Biochemist: A phenylalanine flanked by charged residues marks this site on a resolvase protein from Bacillota. Our binder is an antibody Fv, numbered sequentially along each chain.

The target: MSSVKFGYMRVSTFDQNLDRQEQQLKEVGCEQIFYEKITGTKRDRPELNRMLEFLRPGDTVIVTDLTRLSCSTKDLLEITELIATKGAHLQSLKES

The starting design: VH: QVQLQQSGPELVRPGASVKMSCKASGYKFTFYSMHWVKQRPGQALEWIGMIDSLSGYETLNQKFRGKATLNVDKSSNTAYMQLSSLTSEDSAVYYCARLWGSENYWGQGTTLTVSS VL: DIQMTQSPASLSASVGETVTITCRASENIGDYFTWYQQKQGKSPQLLVYNADNLAEGVPSRFSGSGSGTQFSLKINSLQPEDFGGYFCQHQNPYGVTFGGGTKLEVK

Predicted starting complex, target first:
């Protein structure tokens, strides 16, 4: 069973660094990147939830920085616990 | 132990709606999606959709859009599926399932009979 | 949409024989592939996950193989309890697809 690197990006009309963010994730070997569309005031994150459901032990979630997962400390801790519960790892390129 | 306990059999008339439940225990309900699967007598399994137990975000097989609606109640660790505008083609056994690698768990099934 | 083509649809065999059931995916799915057994009137039971990992409690006469687009389930030395239904499944983050199933009947 091979370990998979999953990239997660948040995409908005104001983010002028989308190509750079995607390139950084590809350079570290992300085999699949999940793209979350940010729309209006809604906080639904279907792509994050799909990625988290798909994780298997030994997989790694990679983001360019932790704020891409959440700006809330409580929410970030819950996401981190979920990833660990599935036997996977979280890596942030900025914070590592 | 993980258990998925489904509601009992339903006998309904064409045109009605039905709501069935799937109560989960033995794991963190909000960490996994709940899947729903249809099986007519003697037929293959057919994926209806899934619902993210934390957010309530549903993903449906296109065939079931307008037919099935998925919901969760996080406080009771229960997933629900409602089927609308019932016809005889909806007569089947319906399963809930948690489908994740080696941790693959199925409910016992709910039999729906649509009879005039 | 990914299609799973399972064959044969029906198979007759005797106790002690070795049988093989196959599934083909319409595109490369890696090892995101599962085999189930289903007895009449019962919910599916996991046999093989991740294409070639035997589920807990499954006898060693069962084996799964394959990756990419071609997958096989082999049952060595059939026992009376092995007759019934078999289904393949693929899952990705956006959905689930089942094969059409194989009915394994005693000859």
């Amino acid at each position: 069973m091979s370990s998979v690197k999953f990239g997660y990006m948040r995409v908005s009309t104001f983010d002028q660094n989308l190509d750079r963010q995607e390139q950084q994730l590809k350079e570290v070997g992300c085999e699949q990147i999940f793209y979350e569309k940010i729309t209006g005031t809604k906080r639904d994150r279907p792509e994050l939830n799909r990625m988290l459901e798909f994780l298997r032990p030994g997989d790694t979630v990679i983001v360019t920085d932790l704020t891409r997962l959440s700006c809330s400390t409580k929410d970030l801790l819950e996401i981190t616990e979920l990833i660990a519960t599935k036997g996977a790892h979280l890596q942030s390129l900025k914070e590592s | 132990q993980v258990q998925l306990q489904q509601s009992g059999p339903e006998l309904v008339r064409p045109g009605a709606s039905v709501k069935m439940s799937c109560k989960a225990s033995g794991y963190k309900f909000t960490f996994y999606s709940m899947h729903w699967v249809k099986q007519r007598p003697g037929q293959a399994l057919e994926w209806i959709g899934m619902i993210d137990s934390l957010s309530g975000y549903e993903t449906l097989n296109q065939k079931f859009r307008g037919k099935a609606t998925l919901n969760v109640d996080k406080s009771s660790n229960t997933a629900y599926m409602q089927l609308s505008s019932l016809t005889s083609e909806d007569s089947a056994v319906y399963y809930c399932a948690r489908l994740w690698g080696s941790e693959n768990y199925w409910g016992q099934g709910t039999t729906l009979t649509v009879s005039s | 949409d990914i299609q799973m083509t399972q064959s044969p649809a029906s198979l007759s065999a005797s106790v002690g024989e070795t049988v093989t059931i196959t599934c083909r995916a319409s595109e490369n799915i890696g090892d995101y592939f599962t085999w189930y057994q289903q007895k009449q009137g019962k919910s599916p039971q996991l046999l093989v996950y991740n294409a070639d990992n035997l589920a807990e409690g499954v006898p060693s006469r069962f084996s799964g193989s394959g990756s990419g687009t071609q997958f096989s389930l082999k049952i060595n030395s059939l026992q009376p309890e092995d007759f019934g239904g078999y289904f393949c499944q693929h899952q990705n983050p956006y959905g689930v697809t089942f094969g059409g199933g194989t009915k394994l009947e005693v000859k």

Structural biologist: All structures and binding effects here are computed, not measured. Each variant is built on the running best and compared with it.

Biochemist: Heavy-chain Ser55, in CDR-H2, hydrogen-bonds to target Asn49. Does Ser55→Gly compromise recognition?

Structural biologist: No, predicted recognition improves, making this the running best. Glycine keeps no steady contact, so the contacts don't explain the gain; backbone freedom might.

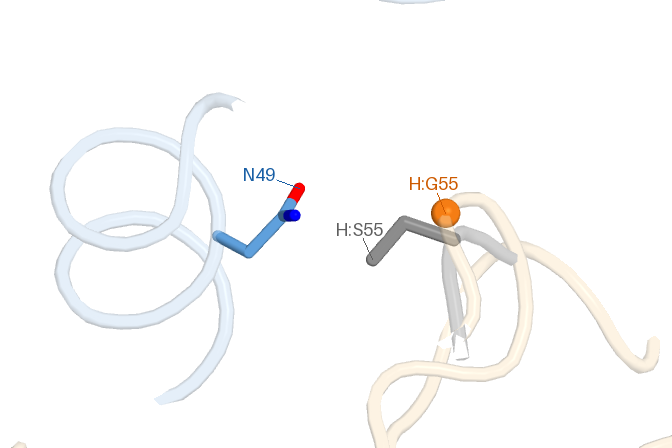
Heavy-chain Ser55→Gly near target Asn49, with the old side chain gray, the new residue orange and the target blue. In every panel, a dashed line is a polar contact in that particular model; the text follows the consensus of the predictions, so the two can differ.

Biochemist: Heavy-chain Tyr32, in CDR-H1, rests against target Lys86. Is Tyr32→Asn worth it?

Structural biologist: Not for binding; little change is expected, so Tyr32 stays. Asparagine only grazes target Glu53 and Lys86, and heavy-chain Trp100 stops packing against target Leu55. The ring seems dispensable.

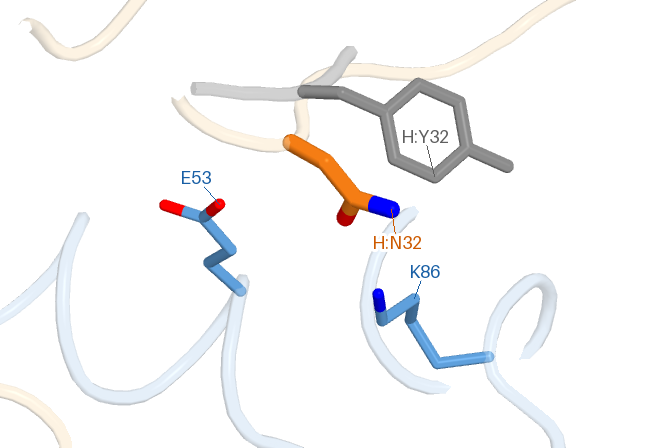
Heavy-chain Tyr32→Asn near target Glu53 and Lys86, the old binder overlaid on the new pose.

Biochemist: Light-chain Tyr32, in CDR-L1, lies against target Phe54 and Arg56. What does Tyr32→Trp do to complex formation?

Structural biologist: It is predicted to be strongly disfavoured, with no reliable pose. The larger ring may not fit.

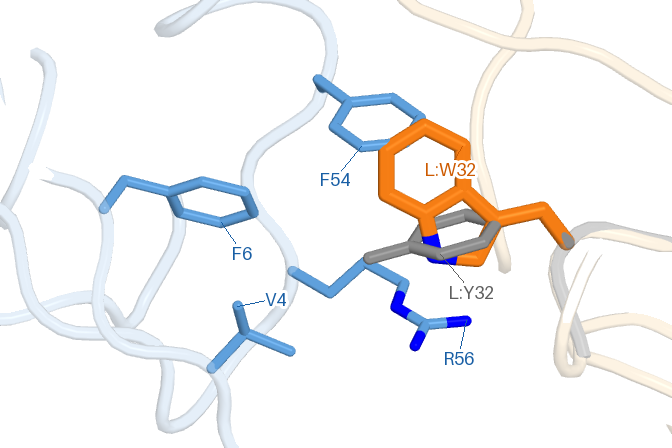
Light-chain Tyr32→Trp overlaid on the earlier pose, near target Phe54 and Arg56.

Biochemist: Heavy-chain Tyr32 contacts target Lys86, while Leu99, in CDR-H3, grazes target Glu53. Does Tyr32→Phe/Leu99→Lys compromise recognition?

Structural biologist: No, predicted recognition improves, and both mutations carry forward. Phe32 keeps the Lys86 contact, and heavy-chain Ser33 gains packing against Glu53. Lys99 only brushes that glutamate, though opposite charges may help. Neither mutation can be credited alone.

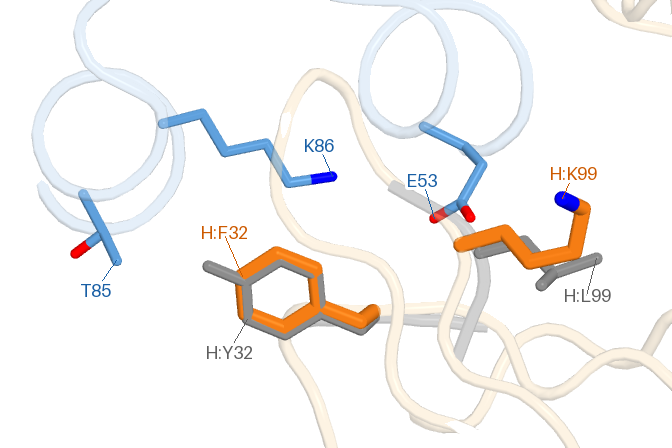
Heavy-chain Tyr32→Phe/Leu99→Lys near target Glu53, Thr85 and Lys86.

Biochemist: Heavy-chain Phe31 covers target Glu81, Leu82 and Thr85, with a backbone hydrogen bond to Lys86. Light-chain Tyr94, in CDR-L3, hydrogen-bonds to target Glu47 and leans on Arg50. Is Phe31→Tyr/Tyr94→Phe worthwhile?

Structural biologist: Probably not; predicted binding falls sharply. Tyr31 gains a hydrogen bond to Glu81 but loses Thr85 and Lys86, while Phe94 keeps only Arg50. Heavy-chain Phe32 and Ser33 also lose their packing. CDR-H1 may be displaced, but either mutation could be responsible.

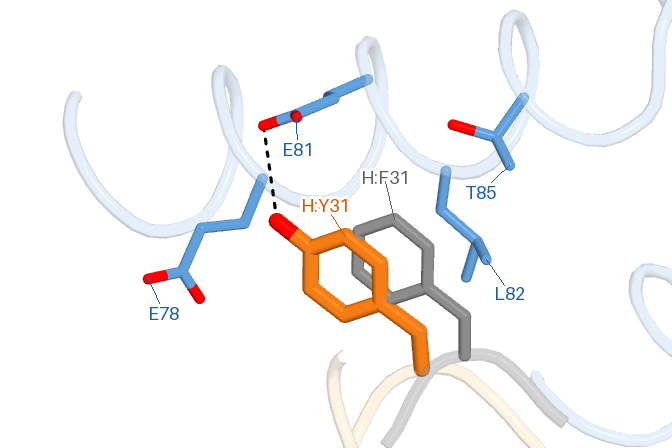
Heavy-chain Phe31→Tyr near target Glu78, Glu81, Leu82 and Thr85.

Biochemist: Heavy-chain Asp52 touches and hydrogen-bonds to target Asn49. Heavy-chain Trp100 bonds to the target's Leu55 backbone and packs against Pro57 and Lys86. Predict the outcome of Asp52→Met/Trp100→Gln.

Structural biologist: Complex formation should be about unaffected, so neither is kept. Met52 touches Asn49 without the hydrogen bond. Gln100 loses Pro57 but keeps Lys86 and the backbone bond, its amide plausibly replacing the indole NH.

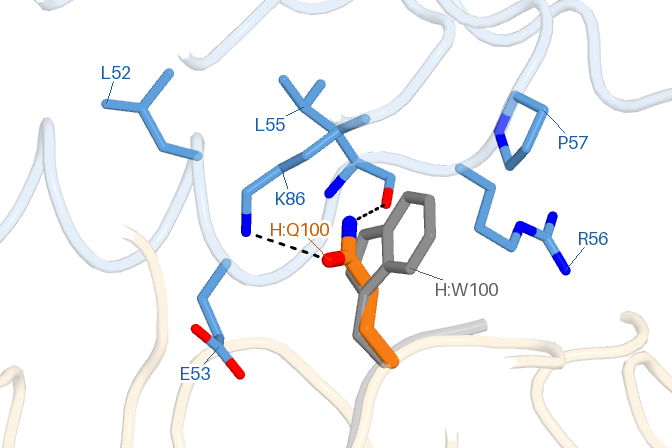
Heavy-chain Trp100→Gln near target Leu55, Pro57 and Lys86.

Biochemist: Does light-chain Tyr32→Ser, replacing the ring against target Phe54 and Arg56, compromise recognition?

Structural biologist: Yes, severely in the prediction, and the pose is uncertain. Serine is presumably too short to cover either residue.

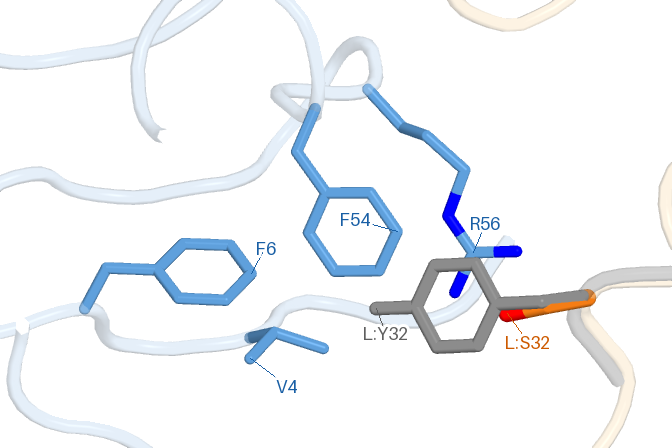
Light-chain Tyr32→Ser overlaid on the earlier pose, near target Phe54 and Arg56.

Biochemist: Consider heavy-chain Asp52→Ser/light-chain Tyr32→Lys, changing the partners of target Asn49 and of Phe54 and Arg56. Worth it?

Structural biologist: Probably not; a large loss of binding is predicted. Ser52 touches Asn49 without hydrogen bonding. Lys32 reaches Phe54 but puts positive charge near Arg56. Repulsion is plausible, though the mutations aren't separated.

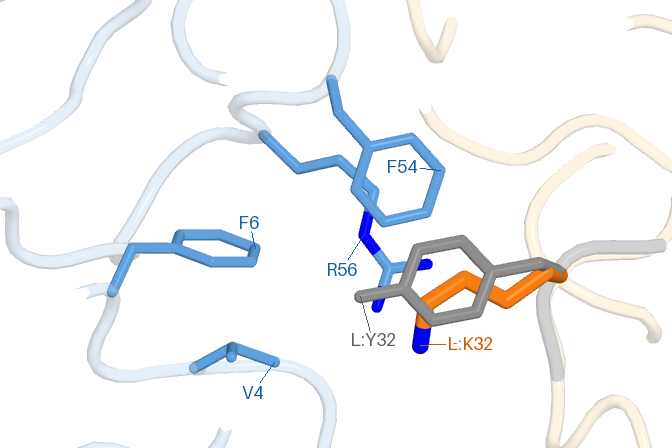
Light-chain Tyr32→Lys near target Phe54 and Arg56.

Biochemist: Heavy-chain Ser33 sits against target Glu53 and hydrogen-bonds to it through the backbone. How does Ser33→Lys affect complex formation?

Structural biologist: It is predicted to be heavily disfavoured, with no dependable pose. Despite the complementary charge, lysine probably lacks room.

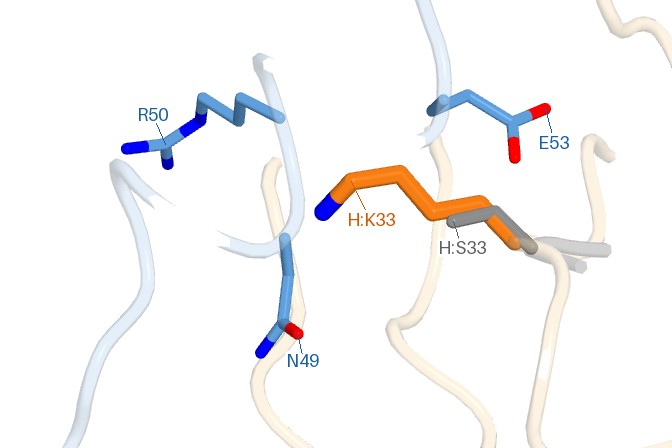
Heavy-chain Ser33→Lys overlaid on the earlier pose, near target Asn49, Arg50 and Glu53.

Biochemist: Does heavy-chain Ser33→Asn/light-chain Tyr94→Phe compromise recognition? The old residues meet target Glu53, and Glu47 and Arg50, respectively.

Structural biologist: Yes, predicted recognition drops steeply, and the binder can't be placed reliably. Asparagine may crowd Glu53, and phenylalanine has no hydroxyl for Glu47; either could matter.

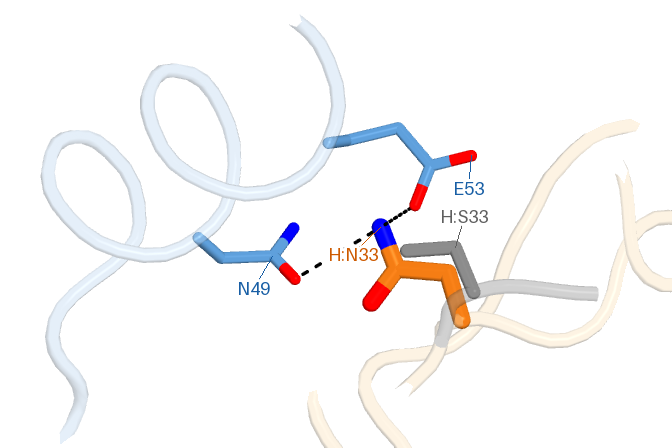
Heavy-chain Ser33→Asn near target Asn49 and Glu53.

Biochemist: Light-chain Asn50, in CDR-L2, touches and hydrogen-bonds to target Arg56, while light-chain Tyr32 spans that arginine and Phe54. Is Tyr32→His/Asn50→Leu worth having?

Structural biologist: Probably not; far weaker binding is predicted, without a trustworthy pose. Histidine offers a smaller ring and leucine's side chain cannot hydrogen-bond, so Arg56 may lose support from both.

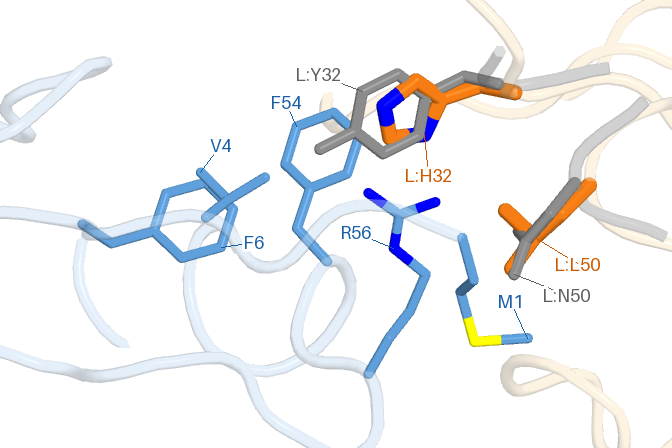
Light-chain Tyr32→His/Asn50→Leu near target Phe54 and Arg56.

Biochemist: In light-chain CDR-L3, Asn92 skims target Phe54, and Pro93 nestles against target Phe34, Arg50 and Phe54. Predict the outcome of Asn92→Met/Pro93→Tyr.

Structural biologist: Complex formation is predicted to be much less favourable. Tyr93 keeps proline's partners, and Met92 and heavy-chain Trp100 now pack against Phe54. But heavy-chain Phe31 loses its bond to target Lys86, and Ser33 and Trp100 lose packing against target Glu53 and Pro57, respectively. Added bulk may shift the whole Fv.

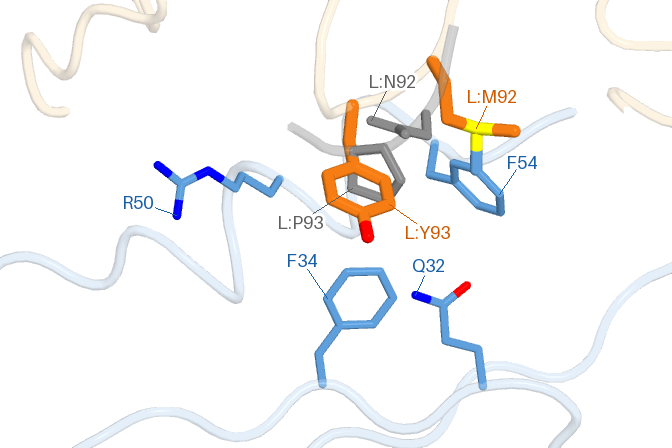
Light-chain Asn92→Met/Pro93→Tyr near target Phe34, Arg50 and Phe54.

Biochemist: Heavy-chain Ser33 meets target Glu53; light-chain Tyr94 meets target Glu47 and Arg50. Does Ser33→Asn/Tyr94→Pro compromise recognition?

Structural biologist: Yes, greatly by prediction, and no convincing pose emerges. Crowding by asparagine could again contribute, as could proline removing the ring and constraining the loop.

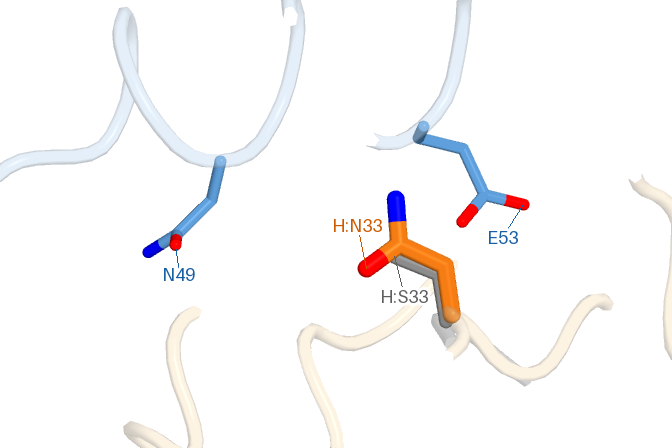
Heavy-chain Ser33→Asn overlaid on the earlier pose, near target Asn49 and Glu53.

Biochemist: Light-chain Asn92 hardly reaches target Phe54. Is Asn92→Gln worth it?

Structural biologist: Probably not; predicted binding falls steeply, and the pose is unresolved. Such a faint contact doesn't explain that. Asparagine may help shape CDR-L3.

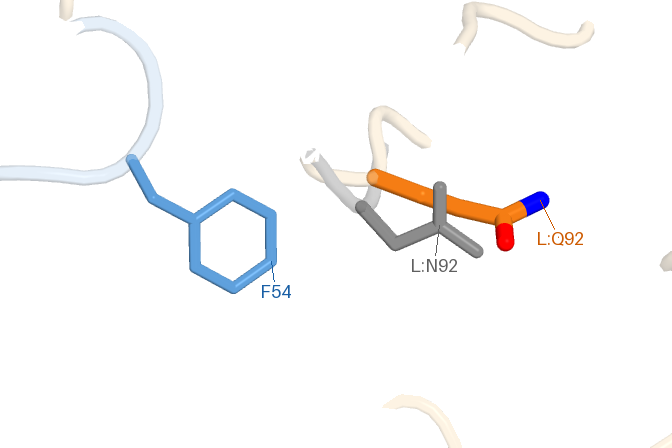
Light-chain Asn92→Gln near target Phe54.

Biochemist: Heavy-chain Ser33 and Asp52 touch and hydrogen-bond to target Glu53 and Asn49, respectively. What does Ser33→Gly/Asp52→Met do to complex formation?

Structural biologist: It is predicted to be favoured, giving a new running best. Gly33 keeps the backbone bond, Met52 lies against Asn49, and heavy-chain Tyr57 gains packing and a hydrogen bond to the backbone at target Arg45. Glycine may make room for the loops to settle, but neither mutation is tested alone.

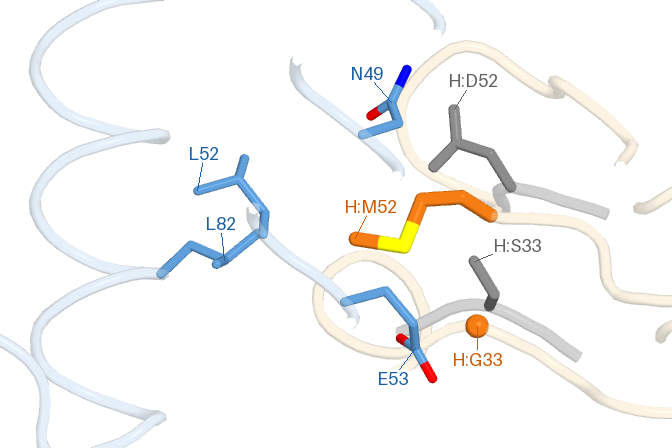
Heavy-chain Ser33→Gly/Asp52→Met near target Asn49, Leu52, Glu53 and Leu82.

Biochemist: Heavy-chain Thr30 grazes target Glu78, and light-chain Tyr94 engages target Glu47 and Arg50. Does Thr30→Val/Tyr94→Trp compromise recognition?

Structural biologist: No, predicted recognition is about unchanged, and neither is kept. Val30 stays peripheral. Trp94 keeps Arg50 without bonding to Glu47, suggesting that bond isn't essential.

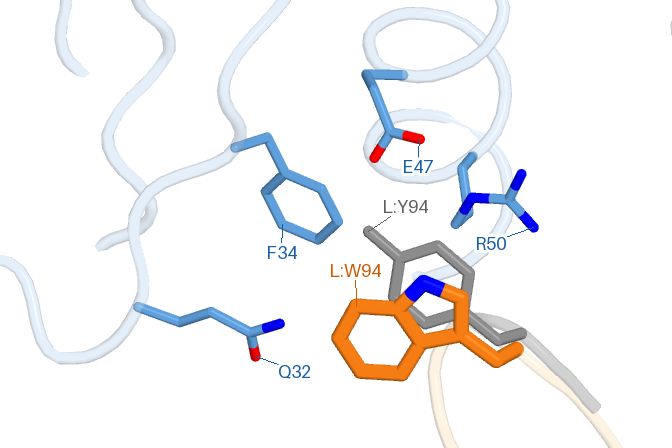
Light-chain Tyr94→Trp near target Phe34, Glu47 and Arg50.

Biochemist: Which design is best overall?

Structural biologist: The one carrying heavy-chain Tyr32→Phe/Ser33→Gly/Asp52→Met/Ser55→Gly/Leu99→Lys. It is predicted to bind far better than the start, with a confidently modelled interface.

Its sequence: VH: QVQLQQSGPELVRPGASVKMSCKASGYKFTFFGMHWVKQRPGQALEWIGMIMSLGGYETLNQKFRGKATLNVDKSSNTAYMQLSSLTSEDSAVYYCARKWGSENYWGQGTTLTVSS VL: DIQMTQSPASLSASVGETVTITCRASENIGDYFTWYQQKQGKSPQLLVYNADNLAEGVPSRFSGSGSGTQFSLKINSLQPEDFGGYFCQHQNPYGVTFGGGTKLEVK

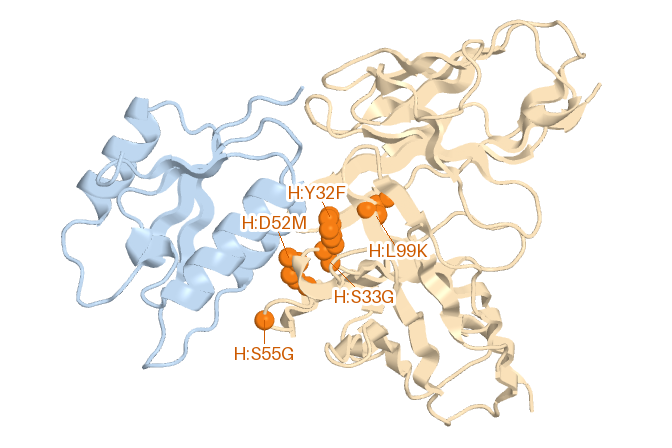
The final complex, target pale blue and binder pale orange, with the changed side chains as orange spheres.

Biochemist: What does this target want from a binder?

Structural biologist: The predictions favour light-chain Tyr32 against target Phe54 and Arg56, with light-chain Asp31 salt-bridging and Asn50 hydrogen-bonding to that arginine. In the light chain's CDR-L3, they favour keeping Asn92, compact Pro93 against target Phe34, and tyrosine or tryptophan at 94 against target Arg50.

In the heavy chain, they favour Phe31 and Phe32 along the target helix bearing Glu81 to Lys86, with Lys28 pairing with Glu81. Position 33 suits a tiny residue whose backbone bonds to target Glu53, and position 100 a hydrogen-bond donor for the target's Leu55 backbone. Met52 and Tyr57 cover target Asn49, with glycine at heavy-chain 55 and lysine at 99 alongside the interface.

They disfavour enlarging heavy-chain 33 or light-chain 92 and 93, and every tested replacement of light-chain Tyr32, though several of those mutations appear only in pairs.